The binder, a nanobody, covers a mixed surface on a bacterial 8-oxo-dGTP diphosphatase: a loop rich in charged residues, strands bearing methionines and aromatic side chains, and a neighbouring stretch of helix and loop.

Target sequence: MGRKKEVNVVAALIWRKDTFMICQRPPEKVRGMMWEFVGGKVEPGETKKAALIRECREELGVTVQPLDVYMSLKHIYPDMIVRLTLFNATIVTGMPHKMEHNDIRWITVPQIDNYEFCPADVEILDRLKAEYAGKLQSTDN

Starting nanobody: QLQLVESGGGLVQAGGSMRLSCAASRNKAYPLNGWHRQAPGKQRELVAKINGRTIYYADSVKGRFTISRDNTKNTVYLQMNSLKVEDTAVYYCAADDLLVEGRYWGQGTQVTVSS

The predicted pose of the binder on its target:
Amino acid sequence: MGRKKEVNVVAALIWRKDTFMICQRPPEKVRGMMWEFVGGKVEPGETKKAALIRECREELGVTVQPLDVYMSLKHIYPDMIVRLTLFNATIVTGMPHKMEHNDIRWITVPQIDNYEFCPADVEILDRLKAEYAGKLQSTDN
Amino acid sequence: QLQLVESGGGLVQAGGSMRLSCAASRNKAYPLNGWHRQAPGKQRELVAKINGRTIYYADSVKGRFTISRDNTKNTVYLQMNSLKVEDTAVYYCAADDLLVEGRYWGQGTQVTVSS
Repeated sequence: MGRKKEVNVVAALIWRKDTFMICQRPPEKVRGMMWEFVGGKVEPGETKKAALIRECREELGVTVQPLDVYMSLKHIYPDMIVRLTLFNATIVTGMPHKMEHNDIRWITVPQIDNYEFCPADVEILDRLKAEYAGKLQSTDN
Repeated sequence: QLQLVESGGGLVQAGGSMRLSCAASRNKAYPLNGWHRQAPGKQRELVAKINGRTIYYADSVKGRFTISRDNTKNTVYLQMNSLKVEDTAVYYCAADDLLVEGRYWGQGTQVTVSS
């Protein structure tokens, strides 16, 4: 059994009122047509926040301000370990365009189940749902 | 090692129908989800993809081709109707890694549509 490769991936959770941004992978790509958060691999010598700014420029044509980490995940696979860091982020310059994605949408938490997400995002989506359910309980009573 | 086996290709007259099948030796880590084709002198192109409830077809085959999947047999199918000479190609099935940029191909099966 050899040493496993580690890959750092960053992604952005971008809110607009009660909606957040999701992106659909291009049909020809691996996991094409599945939905994900905008982001990508951290390059050698790059900080995680710098990578997120670069990826949002490349994929959306916007400059984001990365904020606090919303969630960090570690996925262990037979031949690699993927470390995903999801940042809360805001768009500070530009309007988002689908420069690499098949589609971009702003959805509410209740709409999550209308979309086929990449499996790596399941825990993030579950946390968003749990937090939403807690807010409804607080405001209803 | 993951192996994908296409079958069902051959010679067919224009206007005819053909069904391709692809089976995999493993189904948990690398779900079968797509058909691609490569015509002589052209690059390989996506024909159809199925991911859960989402289905995609290339514009050139919409309304004529249907992708489907049998999870109990770990098999993906491509039903090709109203075949045209332009559909002549080697057809490859594909399995995508669920988390990384990995894709696996079958050996290909020739489909030849005669006029």

All structures and changes in binding described here are predictions, not measurements. Residues are numbered sequentially along each chain, without an antibody scheme. Each round ranks a variant against the template, the best design so far.

## Round 1: R103->K

Binder R103, in CDR3, hydrogen-bonds to the backbone of target E28 and K29. Does R103->K make the binder less sticky?

Prediction: Yes, less sticky, so R103 stays. The variant cannot be placed reliably on the target. Lysine keeps the charge, which suggests that arginine's broad array of hydrogen-bond donors matters here.

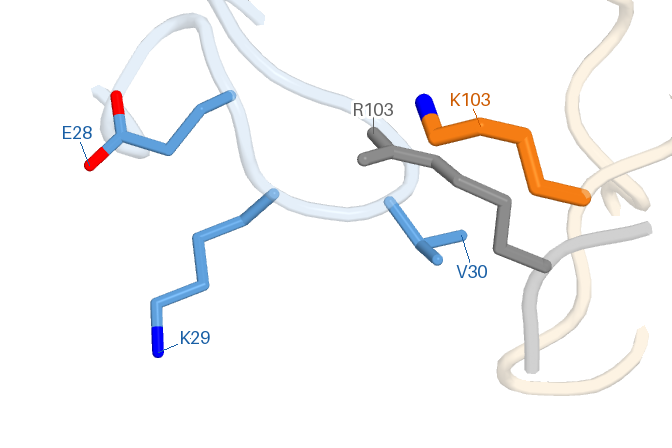
R103->K beside target E28, K29 and V30, with the old side chain gray, the new one orange and target residues blue. These views use one predicted model apiece and draw its polar contacts as dashes; some don't hold up in repeat predictions, and the text doesn't count them.

## Round 2: Y56->D/V100->I

Binder Y56, in CDR2, rests against target P27 and M33. In CDR3, V100 touches target M80 and makes a backbone hydrogen bond to target R31. Does Y56->D/V100->I bring stronger binding?

Prediction: No, binding weakens, and neither replacement is kept. No dependable structure emerges. Trading an aromatic ring for a charge beside nonpolar residues could be costly, but this round cannot separate the replacements.

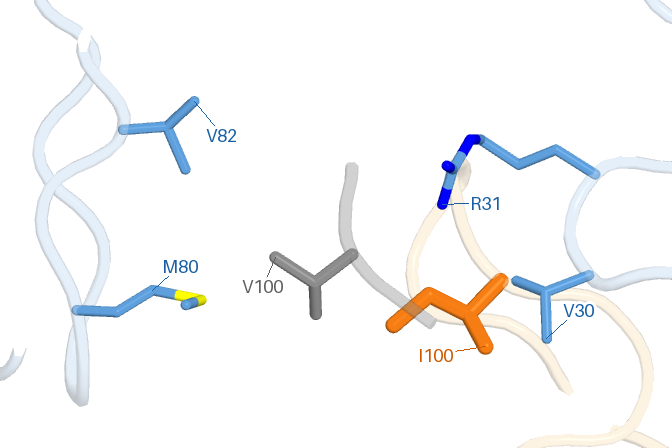
V100->I laid onto the earlier design's pose, with target V30, R31, M80 and V82.

## Round 3: D96->S

Binder D96, in CDR3, touches target V30 and hydrogen-bonds to the backbone of target R31. Would D96->S improve on the template?

Prediction: No, it is a setback, and D96 remains. The variant's placement is uncertain, but a shorter, uncharged serine may hold the target backbone less well.

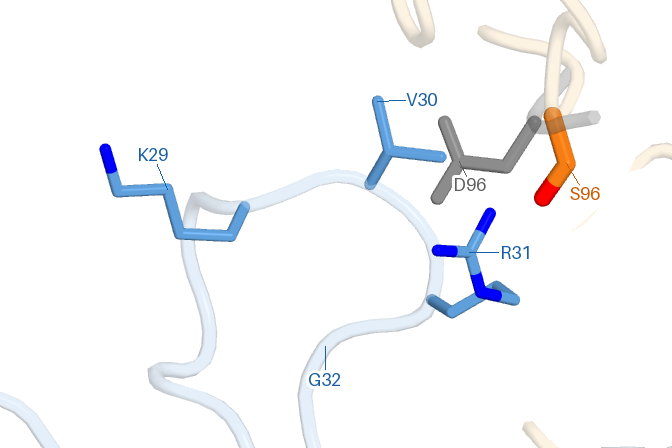
D96->S laid onto the earlier design's pose, with target K29, V30, R31 and G32.

## Round 4: T54->I

Binder T54, in CDR2, lies against target M33. Is T54->I a gain, a loss or neutral for binding?

Prediction: A gain, and this variant becomes the template. I54 contacts target M33, M34 and E116, and its larger, nonpolar side chain probably suits the methionines. Elsewhere, binder L32 meets target M34 and binder R53 forms a salt bridge with target E116, while binder K49 loses its hydrogen bond to the backbone of target P27.

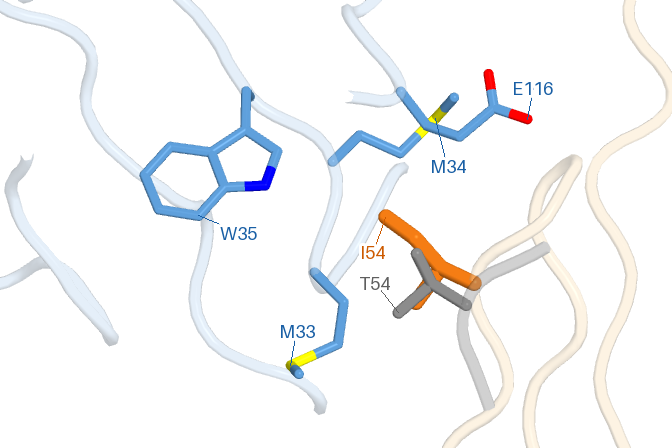
T54->I with target M33, M34, W35 and E116.

## Round 5: I54->R/V100->P

Binder I54 sits against target M33, M34 and E116, while the backbone of binder V100 bonds to target R31. Which binds more tightly, the I54->R/V100->P variant or the template?

Prediction: The template, by a wide margin, so it stays. No reliable arrangement is found for the variant. Arginine brings charge to a nonpolar patch, and proline restricts the backbone and removes its amide hydrogen. Either or both could be responsible.

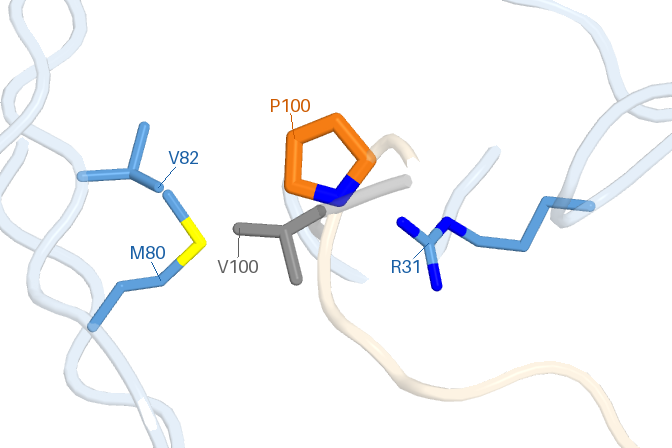
V100->P with target R31, M80 and V82.

## Round 6: K49->W

Binder K49, in CDR2, touches target G32. Does K49->W strengthen or weaken the complex?

Prediction: It weakens it greatly, and K49 is retained. Without a trustworthy structure, one can only suspect that the rigid indole is too bulky so close to the target loop.

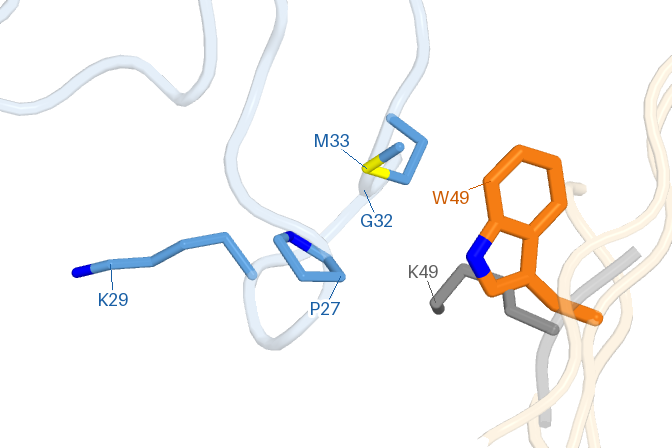
K49->W with target P27, K29, G32 and M33.

## Round 7: Y30->W/R103->M

Binder Y30, in CDR1, has no lasting target contact. Binder R103 bonds to the backbone of target E28 and K29 and leans on target V30. With Y30->W/R103->M, does the binder become less sticky?

Prediction: Yes, far less sticky, and the template stands. How the variant sits is unclear. Methionine cannot donate arginine's hydrogen bonds, an explanation consistent with round 1, although the tryptophan may also contribute.

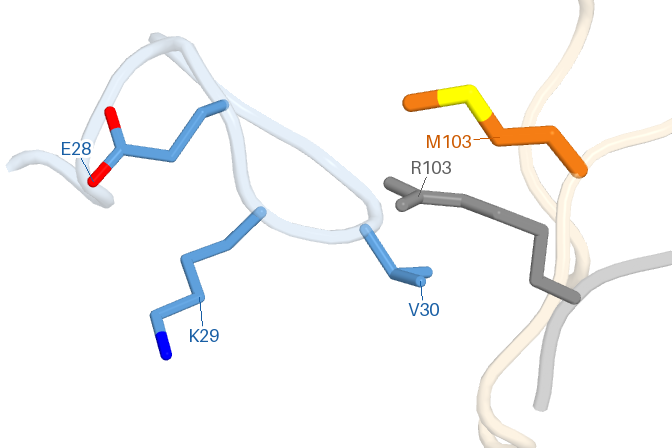
R103->M with target E28, K29 and V30.

## Round 8: L99->Q

Binder L99, in CDR3, nestles among target H75, Y77, V82 and A120, with a backbone hydrogen bond to target R31. Does L99->Q bring stronger binding?

Prediction: No, binding weakens, and the replacement is dropped. Q99 engages only target Y77, through packing and a backbone hydrogen bond. Binder K49 regains its bond to target P27, while binder L32 leaves target M34. A long polar side chain seems a poor match for this partly nonpolar site.

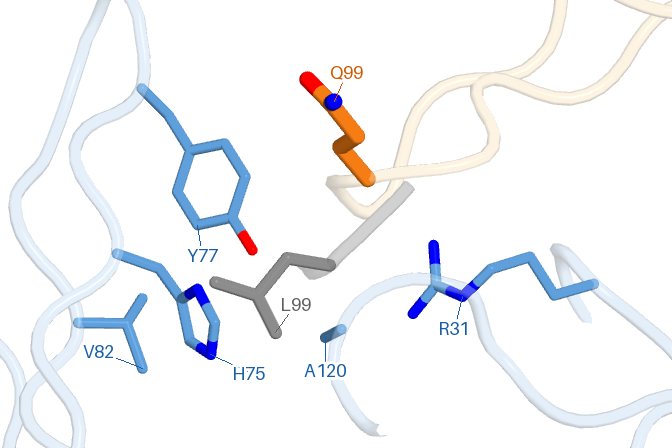
L99->Q with target R31, H75, Y77, V82 and A120.

## Round 9: R53->K

Binder R53, in CDR2, hydrogen-bonds to the backbone of target D113 and Y115 and lies against target E116, forming a salt bridge. Would R53->K improve on the template?

Prediction: No, it is a lateral change, and R53 stays. K53 touches target E116 and makes a backbone hydrogen bond to it, but lacks arginine's other bonds. The contacts do not explain why this costs so little.

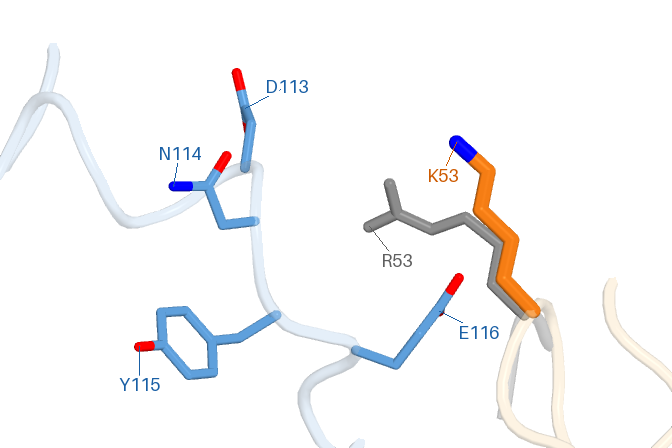
R53->K with target D113, N114, Y115 and E116.

## Round 10: D97->H/V100->I

Binder D97 and V100, both in CDR3, make backbone hydrogen bonds to target R31. Is D97->H/V100->I a gain, a loss or neutral?

Prediction: A gain, and both replacements enter the template. The backbone bonds persist, while H97 reaches target Y77 and I100 reaches target M80. Binder A29 also meets target Y77, and binder K49 bonds to the backbone of target P27 and K29, though binder L32 loses target M34. Added packing plausibly helps, but neither replacement is tested alone.

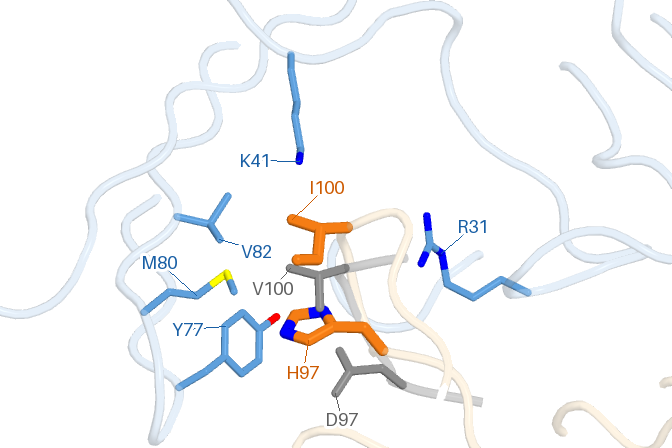
D97->H/V100->I with target R31, K41, Y77, M80 and V82.

## Round 11: L99->S

Binder L99 still contacts target H75, Y77, V82 and A120, with its backbone bonded to target R31. Which binds more tightly, the L99->S variant or the template?

Prediction: The variant, which becomes the template. S99 hydrogen-bonds to target Y77 and touches both Y77 and V82, giving up leucine's other contacts. Since glutamine fares worse than leucine on the earlier template, polarity alone is an unlikely explanation. Serine may offer a hydrogen bond at just the reach this site allows.

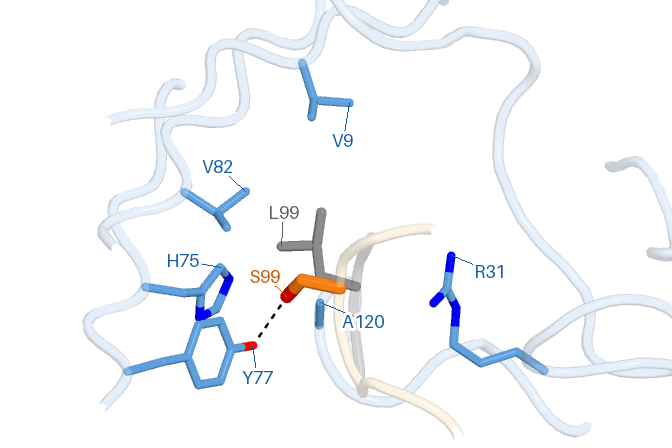
L99->S with target V9, R31, H75, Y77, V82 and A120.

## Round 12: R53->N/L98->Y

Binder R53 bonds to target D113, Y115 and E116, while L98, in CDR3, rests on target Y77 and P119. Does R53->N/L98->Y strengthen or weaken the complex?

Prediction: It weakens it sharply, and neither replacement is kept. N53 only grazes target E116. Y98 keeps target P119 and adds a backbone bond to target R31 but loses target Y77, and binder S99 slips off target V82. Lost charge and reach at position 53, extra bulk at 98, or both may be to blame.

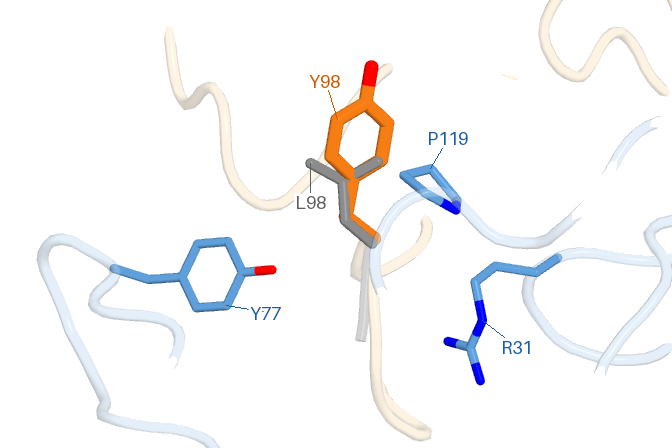
L98->Y with target R31, Y77 and P119.

## Round 13: S99->Y

Binder S99 hydrogen-bonds to target Y77 and sits against Y77 and V82. Does S99->Y make the binder less sticky?

Prediction: Yes, much less sticky, so S99 stays. Y99 touches target Y77, P119 and A120, without the hydrogen bond. Binder E101 gains a salt bridge to target R31, but binder A29 and L98 lose target Y77, and framework residue L46 loses target E28. The large ring probably displaces its neighbours.

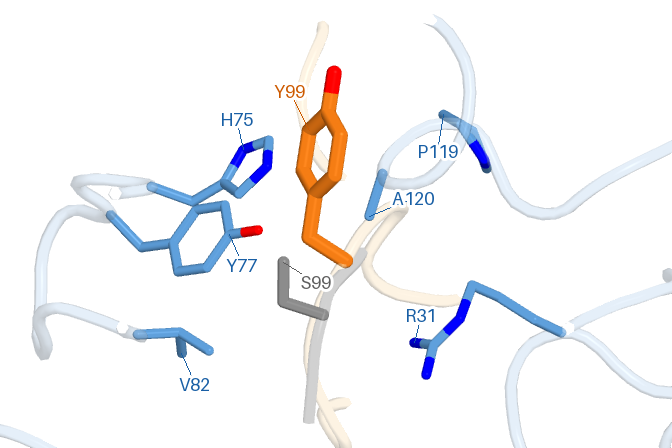
S99->Y with target R31, H75, Y77, V82, P119 and A120.

## Round 14: Y56->Q

Binder Y56 covers target P27 and M33. Does Y56->Q bring stronger binding?

Prediction: No, binding weakens greatly, and Y56 remains. Q56 touches target P27 and bonds to its backbone but loses target M33. Binder L46 also parts from target P27 and E28, and binder K49 from target G32. A hydrogen bond apparently cannot replace the ring's broad packing surface, which also fits round 2.

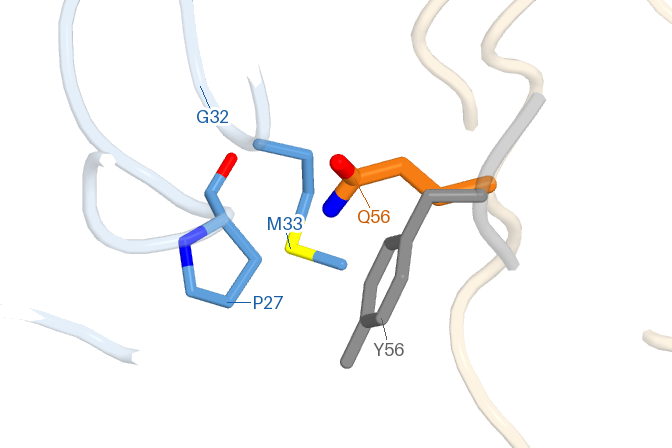
Y56->Q with target P27, G32 and M33.

## Round 15: S99->Q/I100->Q

Binder S99 engages target Y77 and V82. Binder I100 lies against target M80 and V82, with a backbone bond to target R31. Would S99->Q/I100->Q improve on the template?

Prediction: No, it is a setback, and the template holds. Q99 hydrogen-bonds to target H75 and Y77, bonds through its backbone to target R31, and touches target H75, Y77, V82 and A120. Q100 keeps isoleucine's contacts, and binder H97 gains target M80. These richer contacts do not explain the result, though burying two flexible amides may cost more than their bonds repay.

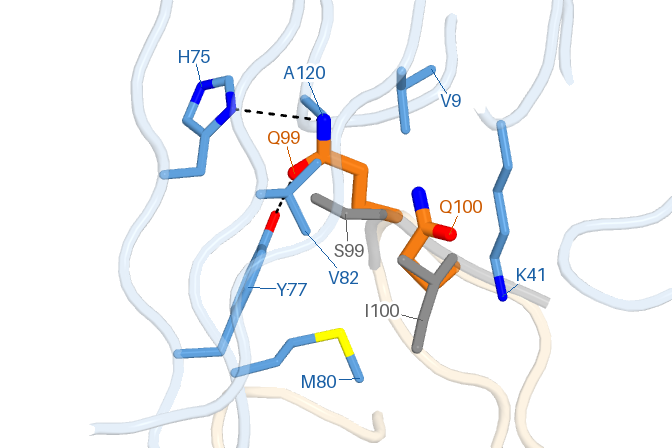
S99->Q/I100->Q with target V9, K41, H75, Y77, M80, V82 and A120.

## What the predictions favor

The best design is the round 11 variant, carrying T54->I/D97->H/L99->S/V100->I. It is predicted to bind far better than the start, and its interface is modelled with confidence.

Final nanobody: QLQLVESGGGLVQAGGSMRLSCAASRNKAYPLNGWHRQAPGKQRELVAKINGRIIYYADSVKGRFTISRDNTKNTVYLQMNSLKVEDTAVYYCAADHLSIEGRYWGQGTQVTVSS

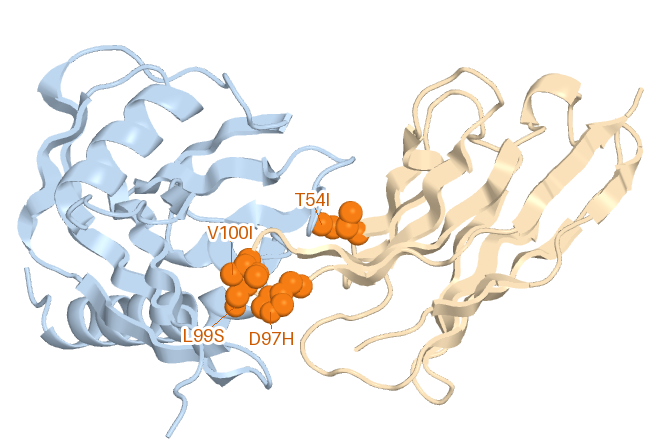
The whole final complex, with the target pale blue, the binder pale orange and side chains that differ from the start as orange spheres.

Along the target loop from P27 to G32, the predictions favor side chains that hydrogen-bond to backbone: binder K49, D96 and R103. Beside target M33, they favor nonpolar packing, with isoleucine at binder position 54 and an aromatic ring at 56. Near target E116, a long, positively charged side chain appears to suit binder position 53, where arginine and lysine rank about equally.

Around target Y77, M80 and V82, the favored CDR3 combines H97 and I100, supported only as a pair, with a small serine at 99. It also retains L98, whose role is not isolated.

The predictions argue against bulky rings at binder positions 49 and 99, glutamine at 56 or 99, serine at 96, and even the conservative lysine at 103. Additional contacts alone do not ensure better predicted binding: each side chain's size and chemistry must also suit its site.